Designing a minibinder for a Paenibacillus protein domain

A phenylalanine stands out on one strand of this target, with a tryptophan nearby and an open strand edge beyond. The target is the copper amine oxidase N-terminal domain-containing protein from Paenibacillus sp. N3.4, possibly just one domain of it. Every structure and outcome here is a computational prediction, judged at the interface rather than measured.

Target sequence: MAKAETIQLDLLTNDSLKSPEGVTLVPLRKVAEGLGYEVKWITSEFAAELNKGAEWTNVIVGKNAYFYGKLAPITLEAAPVIQNESLYVPLTFVSDILHADVRNGDSGDIHIEKLK

Starting binder, 78 residues: GIEVKMINKEYEGIARFESEDNTLNVDLDFTLKKTGRKVSGTFTLKNFKDIVDDDDPSELFKIIYKKAREIEKKQLLQ

Predicted complex (target, then binder):
Amino acid sequence: MAKAETIQLDLLTNDSLKSPEGVTLVPLRKVAEGLGYEVKWITSEFAAELNKGAEWTNVIVGKNAYFYGKLAPITLEAAPVIQNESLYVPLTFVSDILHADVRNGDSGDIHIEKLK
Amino acid sequence: GIEVKMINKEYEGIARFESEDNTLNVDLDFTLKKTGRKVSGTFTLKNFKDIVDDDDPSELFKIIYKKAREIEKKQLLQ
Repeated sequence: MAKAETIQLDLLTNDSLKSPEGVTLVPLRKVAEGLGYEVKWITSEFAAELNKGAEWTNVIVGKNAYFYGKLAPITLEAAPVIQNESLYVPLTFVSDILHADVRNGDSGDIHIEKLK
Repeated sequence: GIEVKMINKEYEGIARFESEDNTLNVDLDFTLKKTGRKVSGTFTLKNFKDIVDDDDPSELFKIIYKKAREIEKKQLLQ
């Protein structure tokens, strides 16, 4: 098996939060930048744009519709939320939109691994 | 407009945003987490794009929470 290079990112338990509905939410900028994405805020759209090489995705505040390139948007468990002063998204955004491997640790920490 | 859930140590609830040119109209429907008291009101931010960093809108959201505290204080002084 050929070895693929990956980027690894670990989130501590206090980096995430649980919604009353049981949805795990993670900080968008910390995750995206930790996986090598450039994050830009687009004020006119109230949106965060993530770029990494040819990968593009868009997260619109308040909208449960997550875009990846020119594909039809995907609905996840929740729209983005503002926790404190930061944008949070469902953990499944990381797996389903950013196409990273996500594993929960024994202590509630989160381990993320993405192919370069 | 845009409707977003906002949560911090003091408040949770909904902020509704409507922008026109460089003006942001905000309608807050928050609840004070400690007491359950409603903190609701509207306000306008002129020139709001001067507040927002291209890379980070956190200062906008800090201002939203500051306005919520001002609204709460006015309600308590009635």

In the starting model, the binder's first strand pairs with the target's backbone at Ile82 and Asn84. Binder side chains gather around target Phe46, a loop passes target Trp41 and Thr43, and a helix meets target Ile82, Asn84 and Glu85. Each variant mutates the incumbent, the best binder so far, and is compared with it.

Problem: Say we engineer Phe61→Tyr into the binder. Gain, loss, or no real change in binding?

Solution: A large predicted loss. Binder Phe61 rests against target Ile82 and Glu85, but with tyrosine the complex cannot be placed reliably. The added hydroxyl may lack room or a hydrogen-bond partner.

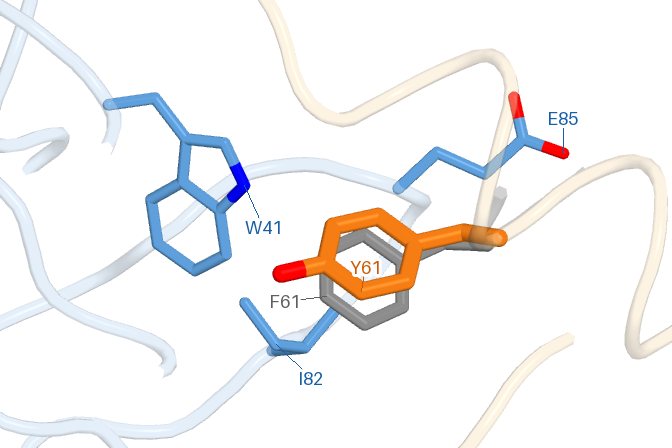
Phe61→Tyr beside target Trp41, Ile82 and Glu85, with the old side chain gray, the new one orange and target residues blue. Throughout, dashed lines are the polar contacts of just the one model drawn; the text goes by what most predictions agree on, which may be fewer bonds.

Problem: With Val4→Tyr + Ile7→Arg + Phe17→Pro + Pro57→Lys, is binding tightened or loosened?

Solution: Greatly loosened, by the look of the model, which finds no convincing arrangement. The original residues touch target Val61, Gly62, Gln83, Phe46 and Trp41. Proline suits strands poorly, though no mutation can be singled out.

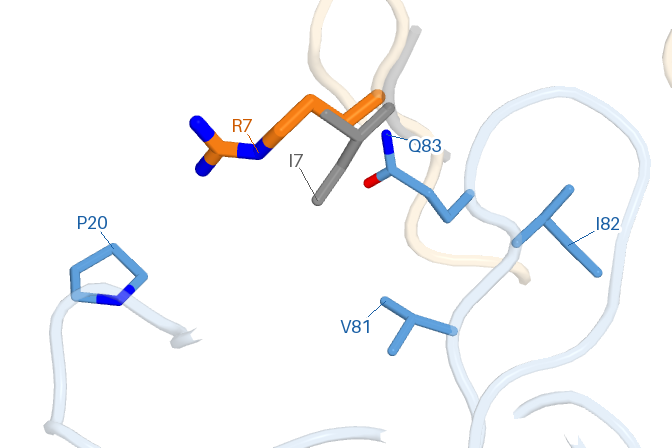
Ile7→Arg, overlaid on the earlier pose, near target Pro20, Val81, Ile82 and Gln83.

Problem: What's the binding verdict on Lys62→Arg?

Solution: Indifferent: no real change is predicted. Both long, positive side chains lie against the acidic target Glu85. Binder Ser58 gains a hydrogen bond to that residue's backbone, without evident benefit, so lysine stays.

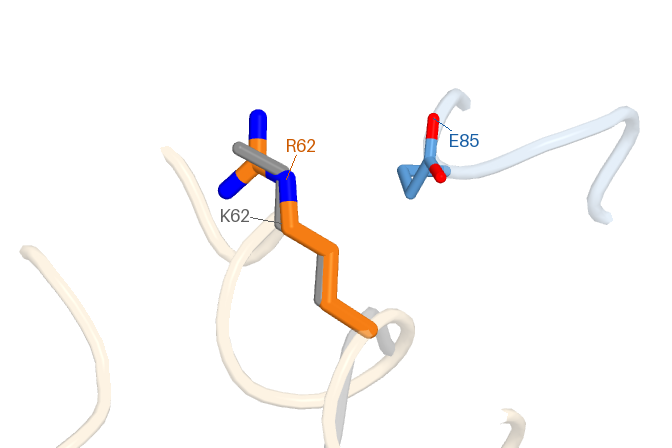
Lys62→Arg next to target Glu85.

Problem: Could Leu24→Arg weaken the interaction?

Solution: Yes, it is predicted to. Leucine sits against target Phe46, while arginine only grazes it and target Thr43. Binder Val4 and Phe61 pick up contacts, but these apparently cannot replace a hydrophobic neighbor for the ring.

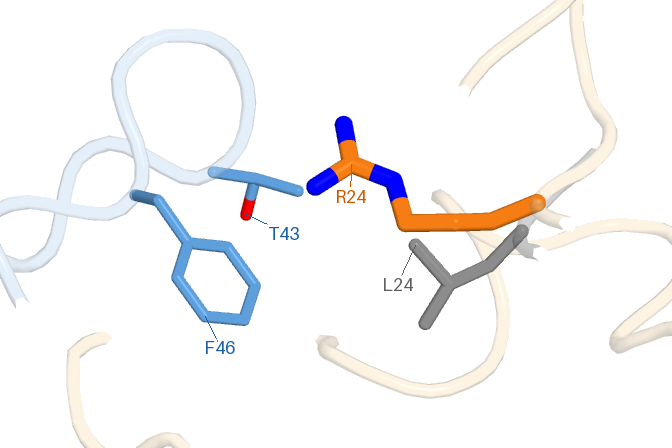
Leu24→Arg beside target Thr43 and Phe46.

Problem: Is binding lost with Glu3→Trp + Val4→Glu + Lys5→Leu + Leu24→Phe?

Solution: Yes, predicted binding declines sharply, and the binder's position becomes uncertain. Binder Val4 normally meets target Val61 and Gly62, a plausibly poor home for a charge. Contacts with target Val81 and Phe46 are also at stake.

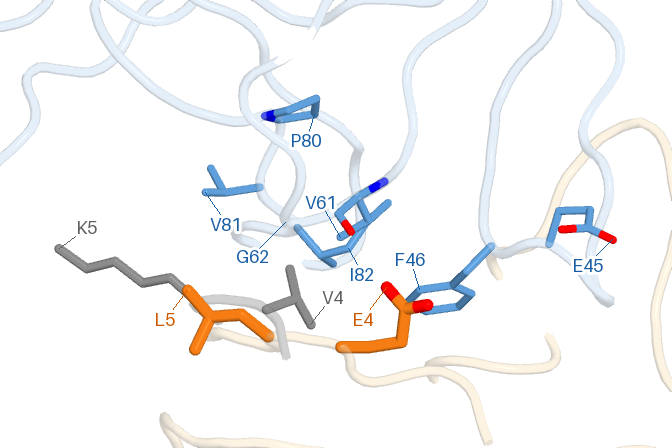
Val4→Glu and Lys5→Leu near target Phe46, Val61, Gly62, Val81 and Ile82.

Problem: Does Phe61→Leu favor binding or disfavor it?

Solution: The model strongly disfavors it and offers no dependable pose. Leucine is hydrophobic but smaller and not flat. Taken with the tyrosine result, this suggests that the spot by target Ile82 needs phenylalanine's particular shape and nonpolar ring.

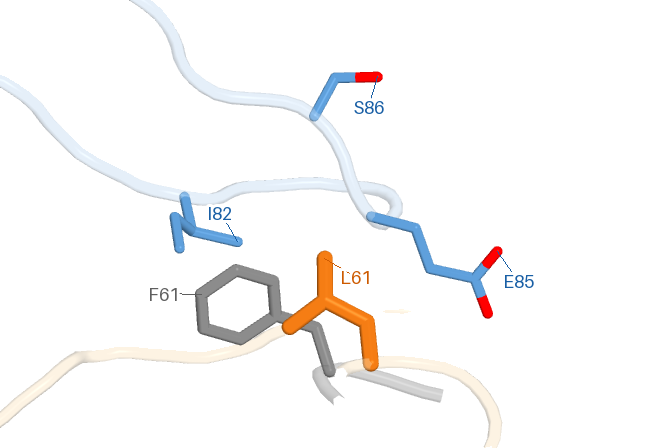
Phe61→Leu beside target Ile82, Glu85 and Ser86.

Problem: Suppose we introduce Phe17→Thr. Gain, loss, or no real change?

Solution: A predicted loss. Threonine still touches target Phe46, and binder Ile2, Val4 and Ser19 gain contacts nearby. A small, partly polar side chain probably covers the ring less well.

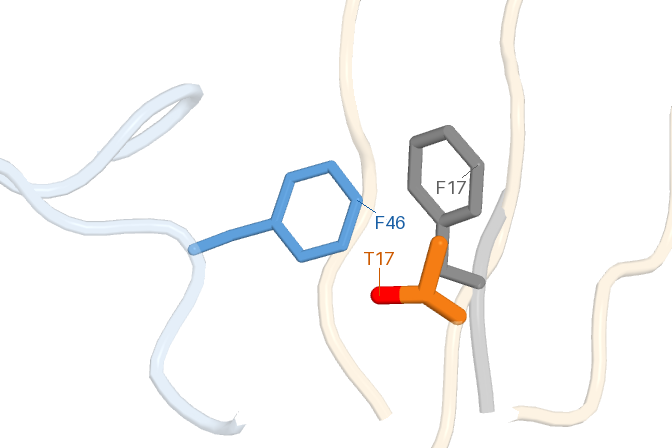
Phe17→Thr next to target Phe46.

Problem: Does Lys5→Ala + Asp54→Arg + Pro57→Ala + Tyr65→Glu tighten or loosen binding?

Solution: It looks much looser in the prediction, with no trustworthy docking. The mutations shorten side chains that meet target Val81, Trp41 and Asn84, and remove the tyrosine hydroxyl that bonds to target Asn84's backbone. Their individual costs are unknown.

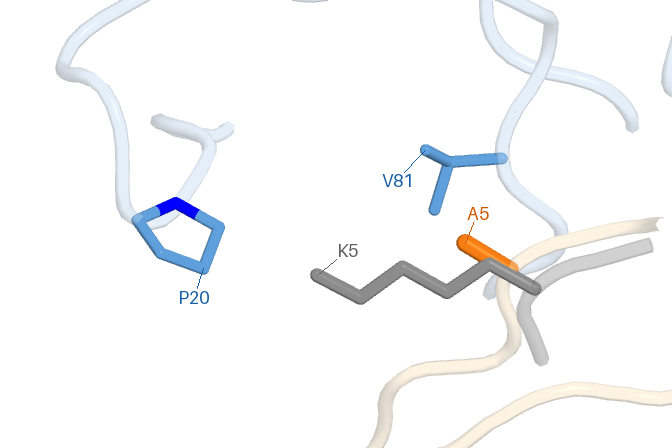
Lys5→Ala near target Pro20 and Val81.

Problem: What's the verdict on Glu3→Asp + Met6→Asp + Phe17→Met + Phe61→Lys?

Solution: Very unfavorable: predicted binding is far weaker and the pose unresolved. Binder Met6 and Phe61 both cover target Ile82, so putting charges in their places is a plausible cause. Methionine at 17 cannot be judged separately.

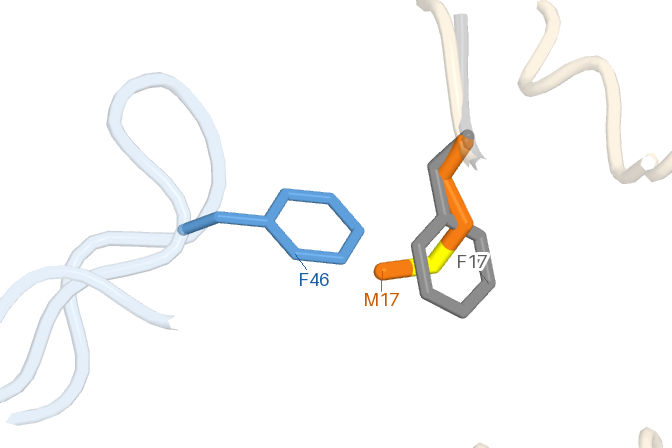
Phe17→Met, overlaid on the earlier pose, beside target Phe46.

Problem: Could Glu3→Gln + Val4→Ser + Leu60→Val + Phe61→Tyr weaken the interaction?

Solution: Yes, severely, according to the model, which settles on no clear complex. The tyrosine is already costly alone. Serine and valine also offer less hydrophobic surface toward target Val61 and Phe46.

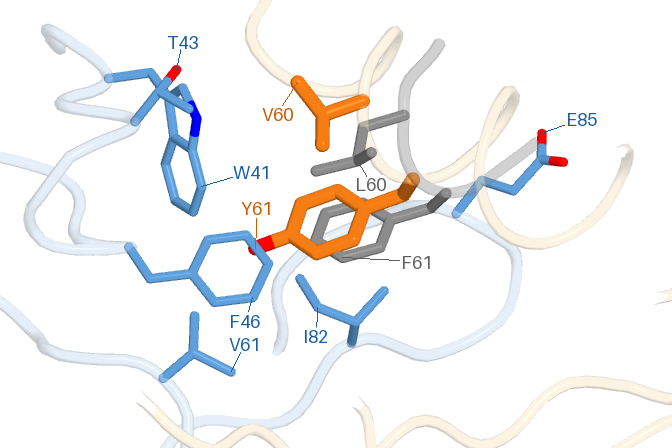
Phe61→Tyr and Leu60→Val near target Trp41, Phe46, Val61 and Ile82.

Problem: Is binding lost with Val4→Asn + Asp56→Leu + Lys62→Tyr + Tyr65→Gln?

Solution: Yes, computed binding falls steeply, leaving the placement in doubt. The residue facing target Val61 turns polar, the positive charge by target Glu85 disappears, and so does the ring against target Asn84. Any of these could contribute.

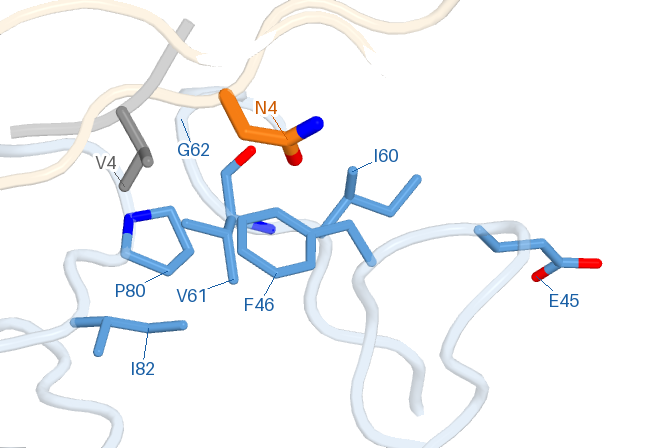
Val4→Asn near target Phe46, Val61, Gly62 and Ile82.

Problem: Does Glu3→Asp + Asp53→Ser + Asp55→His + Phe61→Glu favor binding or disfavor it?

Solution: It is heavily disfavored in the prediction, with no credible pose. Glutamate at 61 would bring a negative charge beside target Ile82 and the acidic Glu85. Binder Asp55, whose backbone bonds to target Arg29, changes too, so the blame is uncertain.

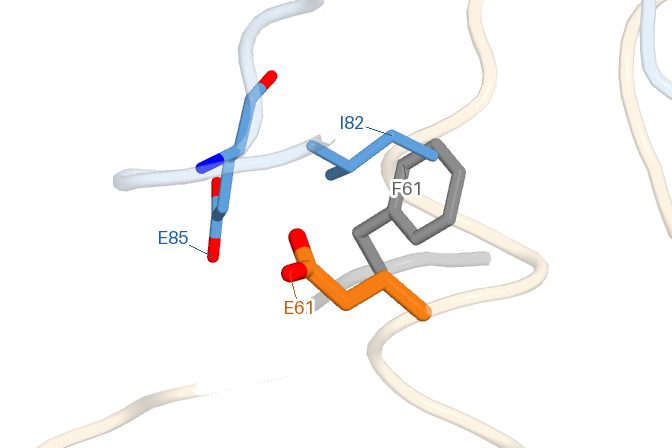
Phe61→Glu beside target Ile82 and Glu85.

Problem: Say we make Lys49→Ser + Asp54→Phe + Ser58→Lys + Phe61→Val. Gain, loss, or no real change?

Solution: A large predicted loss, without a reliable complex. Binder Lys49 and Ser58 only brush the target, and Asp54 bonds through its backbone. Losing the ring over target Ile82 is the likeliest cause, though it is not isolated here.

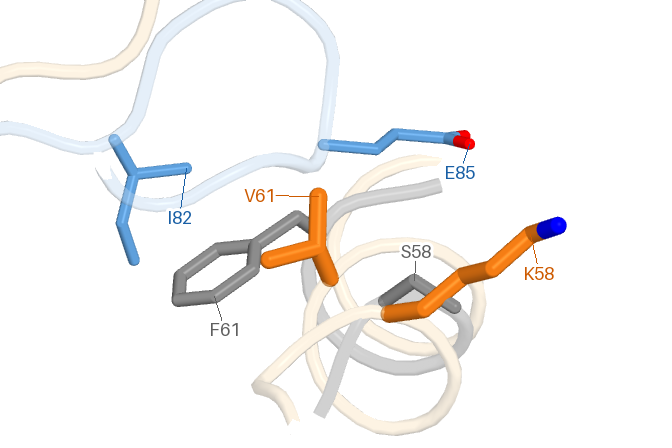
Phe61→Val and Ser58→Lys near target Ile82 and Glu85.

Problem: With Phe17→Leu, is binding tightened or loosened?

Solution: Tightened, by the look of the model, and this variant becomes the incumbent. Leucine keeps the contact with target Phe46, while binder Leu60 loses its own and Ser58 settles against target Glu85. Leucine may fit more comfortably than phenylalanine while covering more than threonine.

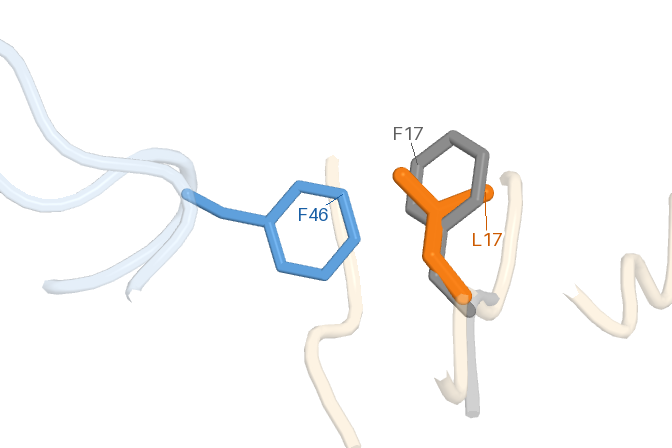
Phe17→Leu next to target Phe46.

Problem: What's the binding verdict on Asp54→Ile?

Solution: Unfavorable: weaker predicted binding. Both residues make the same backbone hydrogen bond with target Trp41, so the contacts do not explain the drop. Aspartate may better support the loop's shape.

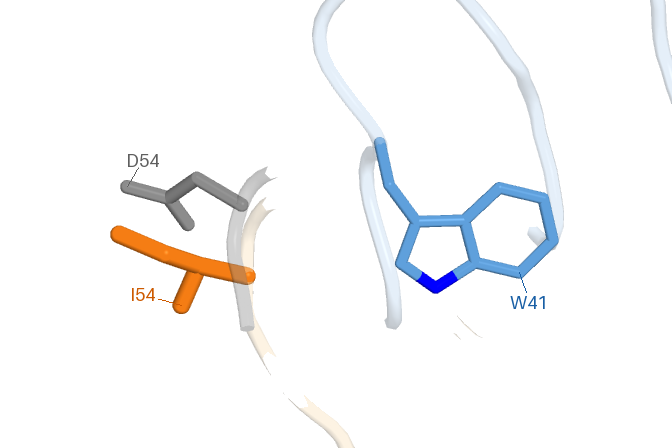
Asp54→Ile beside target Trp41.

Problem: Could Ser19→Leu + Phe48→Tyr + Lys49→Leu + Pro57→Gly weaken the interaction?

Solution: Unlikely; the model says it strengthens it, and all four mutations join the incumbent. Binder Leu19 keeps serine's contact with target Phe46 and reaches target Ser44. Tyr48 still lies against target Thr43, but now hydrogen-bonds to its backbone and touches target Phe46. Leu49 rests on target Thr43 and Ser44, where lysine only skimmed the threonine.

Binder Gly57 largely gives up proline's contact with target Trp41. Meanwhile, binder Phe61 reaches target Trp41 and Val61, Leu60 returns to target Phe46, and Ile7 slips off target Gln83. Fuller coverage of this patch probably helps, but no single mutation can claim the credit.

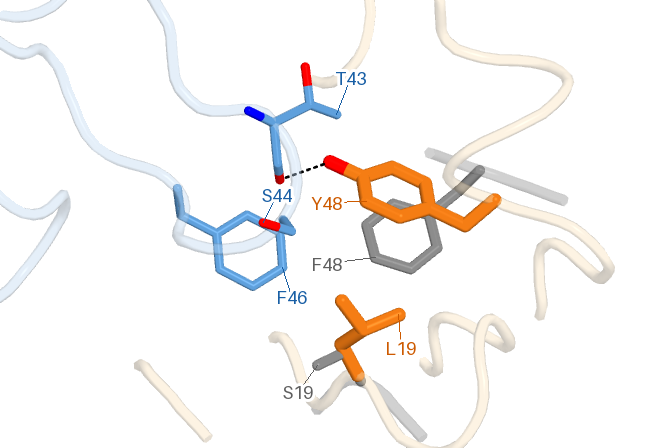
Phe48→Tyr and Ser19→Leu near target Thr43, Ser44 and Phe46, with the old binder overlaid on the new pose.

Problem: Is binding lost with Thr31→Ile?

Solution: No, it is predicted to be preserved. Neither side chain makes steady contact with the target, and the incumbent keeps threonine.

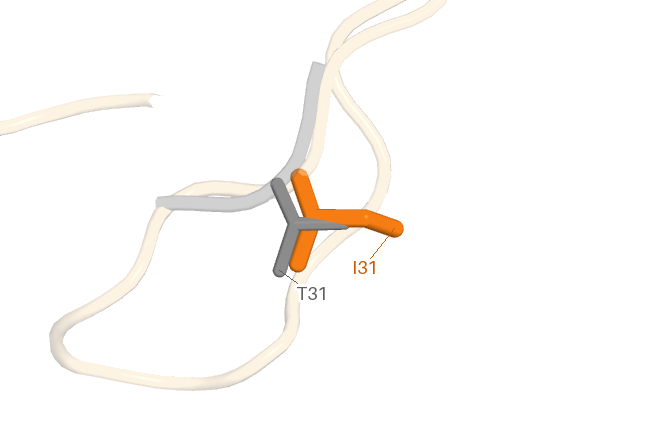
Thr31→Ile, with no target residue close enough to draw.

Problem: Does Val4→Phe + Met6→Ala + Ile7→Val + Leu24→Val favor binding or disfavor it?

Solution: The prediction strongly disfavors it. Binder Val7 keeps the strand's backbone bonds and Val24 still touches target Phe46, but Ala6 scarcely reaches target Ile82. Phe4 retains target Val61 while trading Gly62 and Val81 for Ile82. Binder Lys5 and Phe61 lose target Val81 and Val61, respectively. Strand pairing seems insufficient without well-fitted side chains.

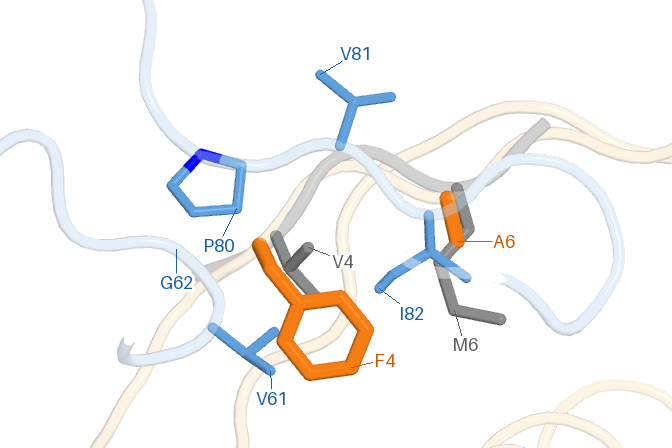
Val4→Phe and Met6→Ala near target Val61, Gly62, Val81 and Ile82.

The best design carries Phe17→Leu + Ser19→Leu + Phe48→Tyr + Lys49→Leu + Pro57→Gly. Its interface is modelled with confidence, and its predicted binding is far better than the starting binder's.

Final sequence: GIEVKMINKEYEGIARLELEDNTLNVDLDFTLKKTGRKVSGTFTLKNYLDIVDDDDGSELFKIIYKKAREIEKKQLLQ

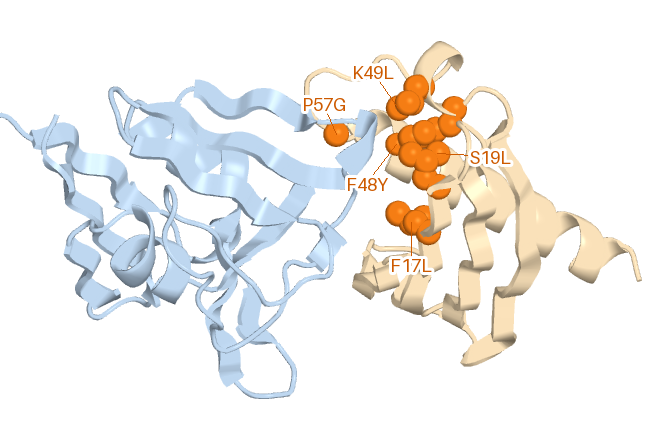
The final complex, with the target pale blue, the binder pale orange and side chains that differ from the start as orange spheres.

What does this target want? The predictions favor a hydrophobic collar around target Phe46, built from binder Ile2, leucines at 17, 19, 24 and 60, and Tyr48. As a group, Tyr48, Leu19 and Leu49 also cover target Thr43 and Ser44, with the tyrosine bonding to the backbone. Binder position 61 is best left as phenylalanine, against target Trp41, Val61 and Ile82.

The favored models pair binder residues 5 and 7 with the target's strand edge, supported by a compact Val4 and a long, nonpolar Met6. They keep Asp54 by target Trp41, Tyr65 against target Asn84, and lysine or arginine at 62 beside target Glu85. Above all, the predictions argue against replacing binder Phe61, even conservatively, and against putting a charge at 24 or a small polar residue at 17.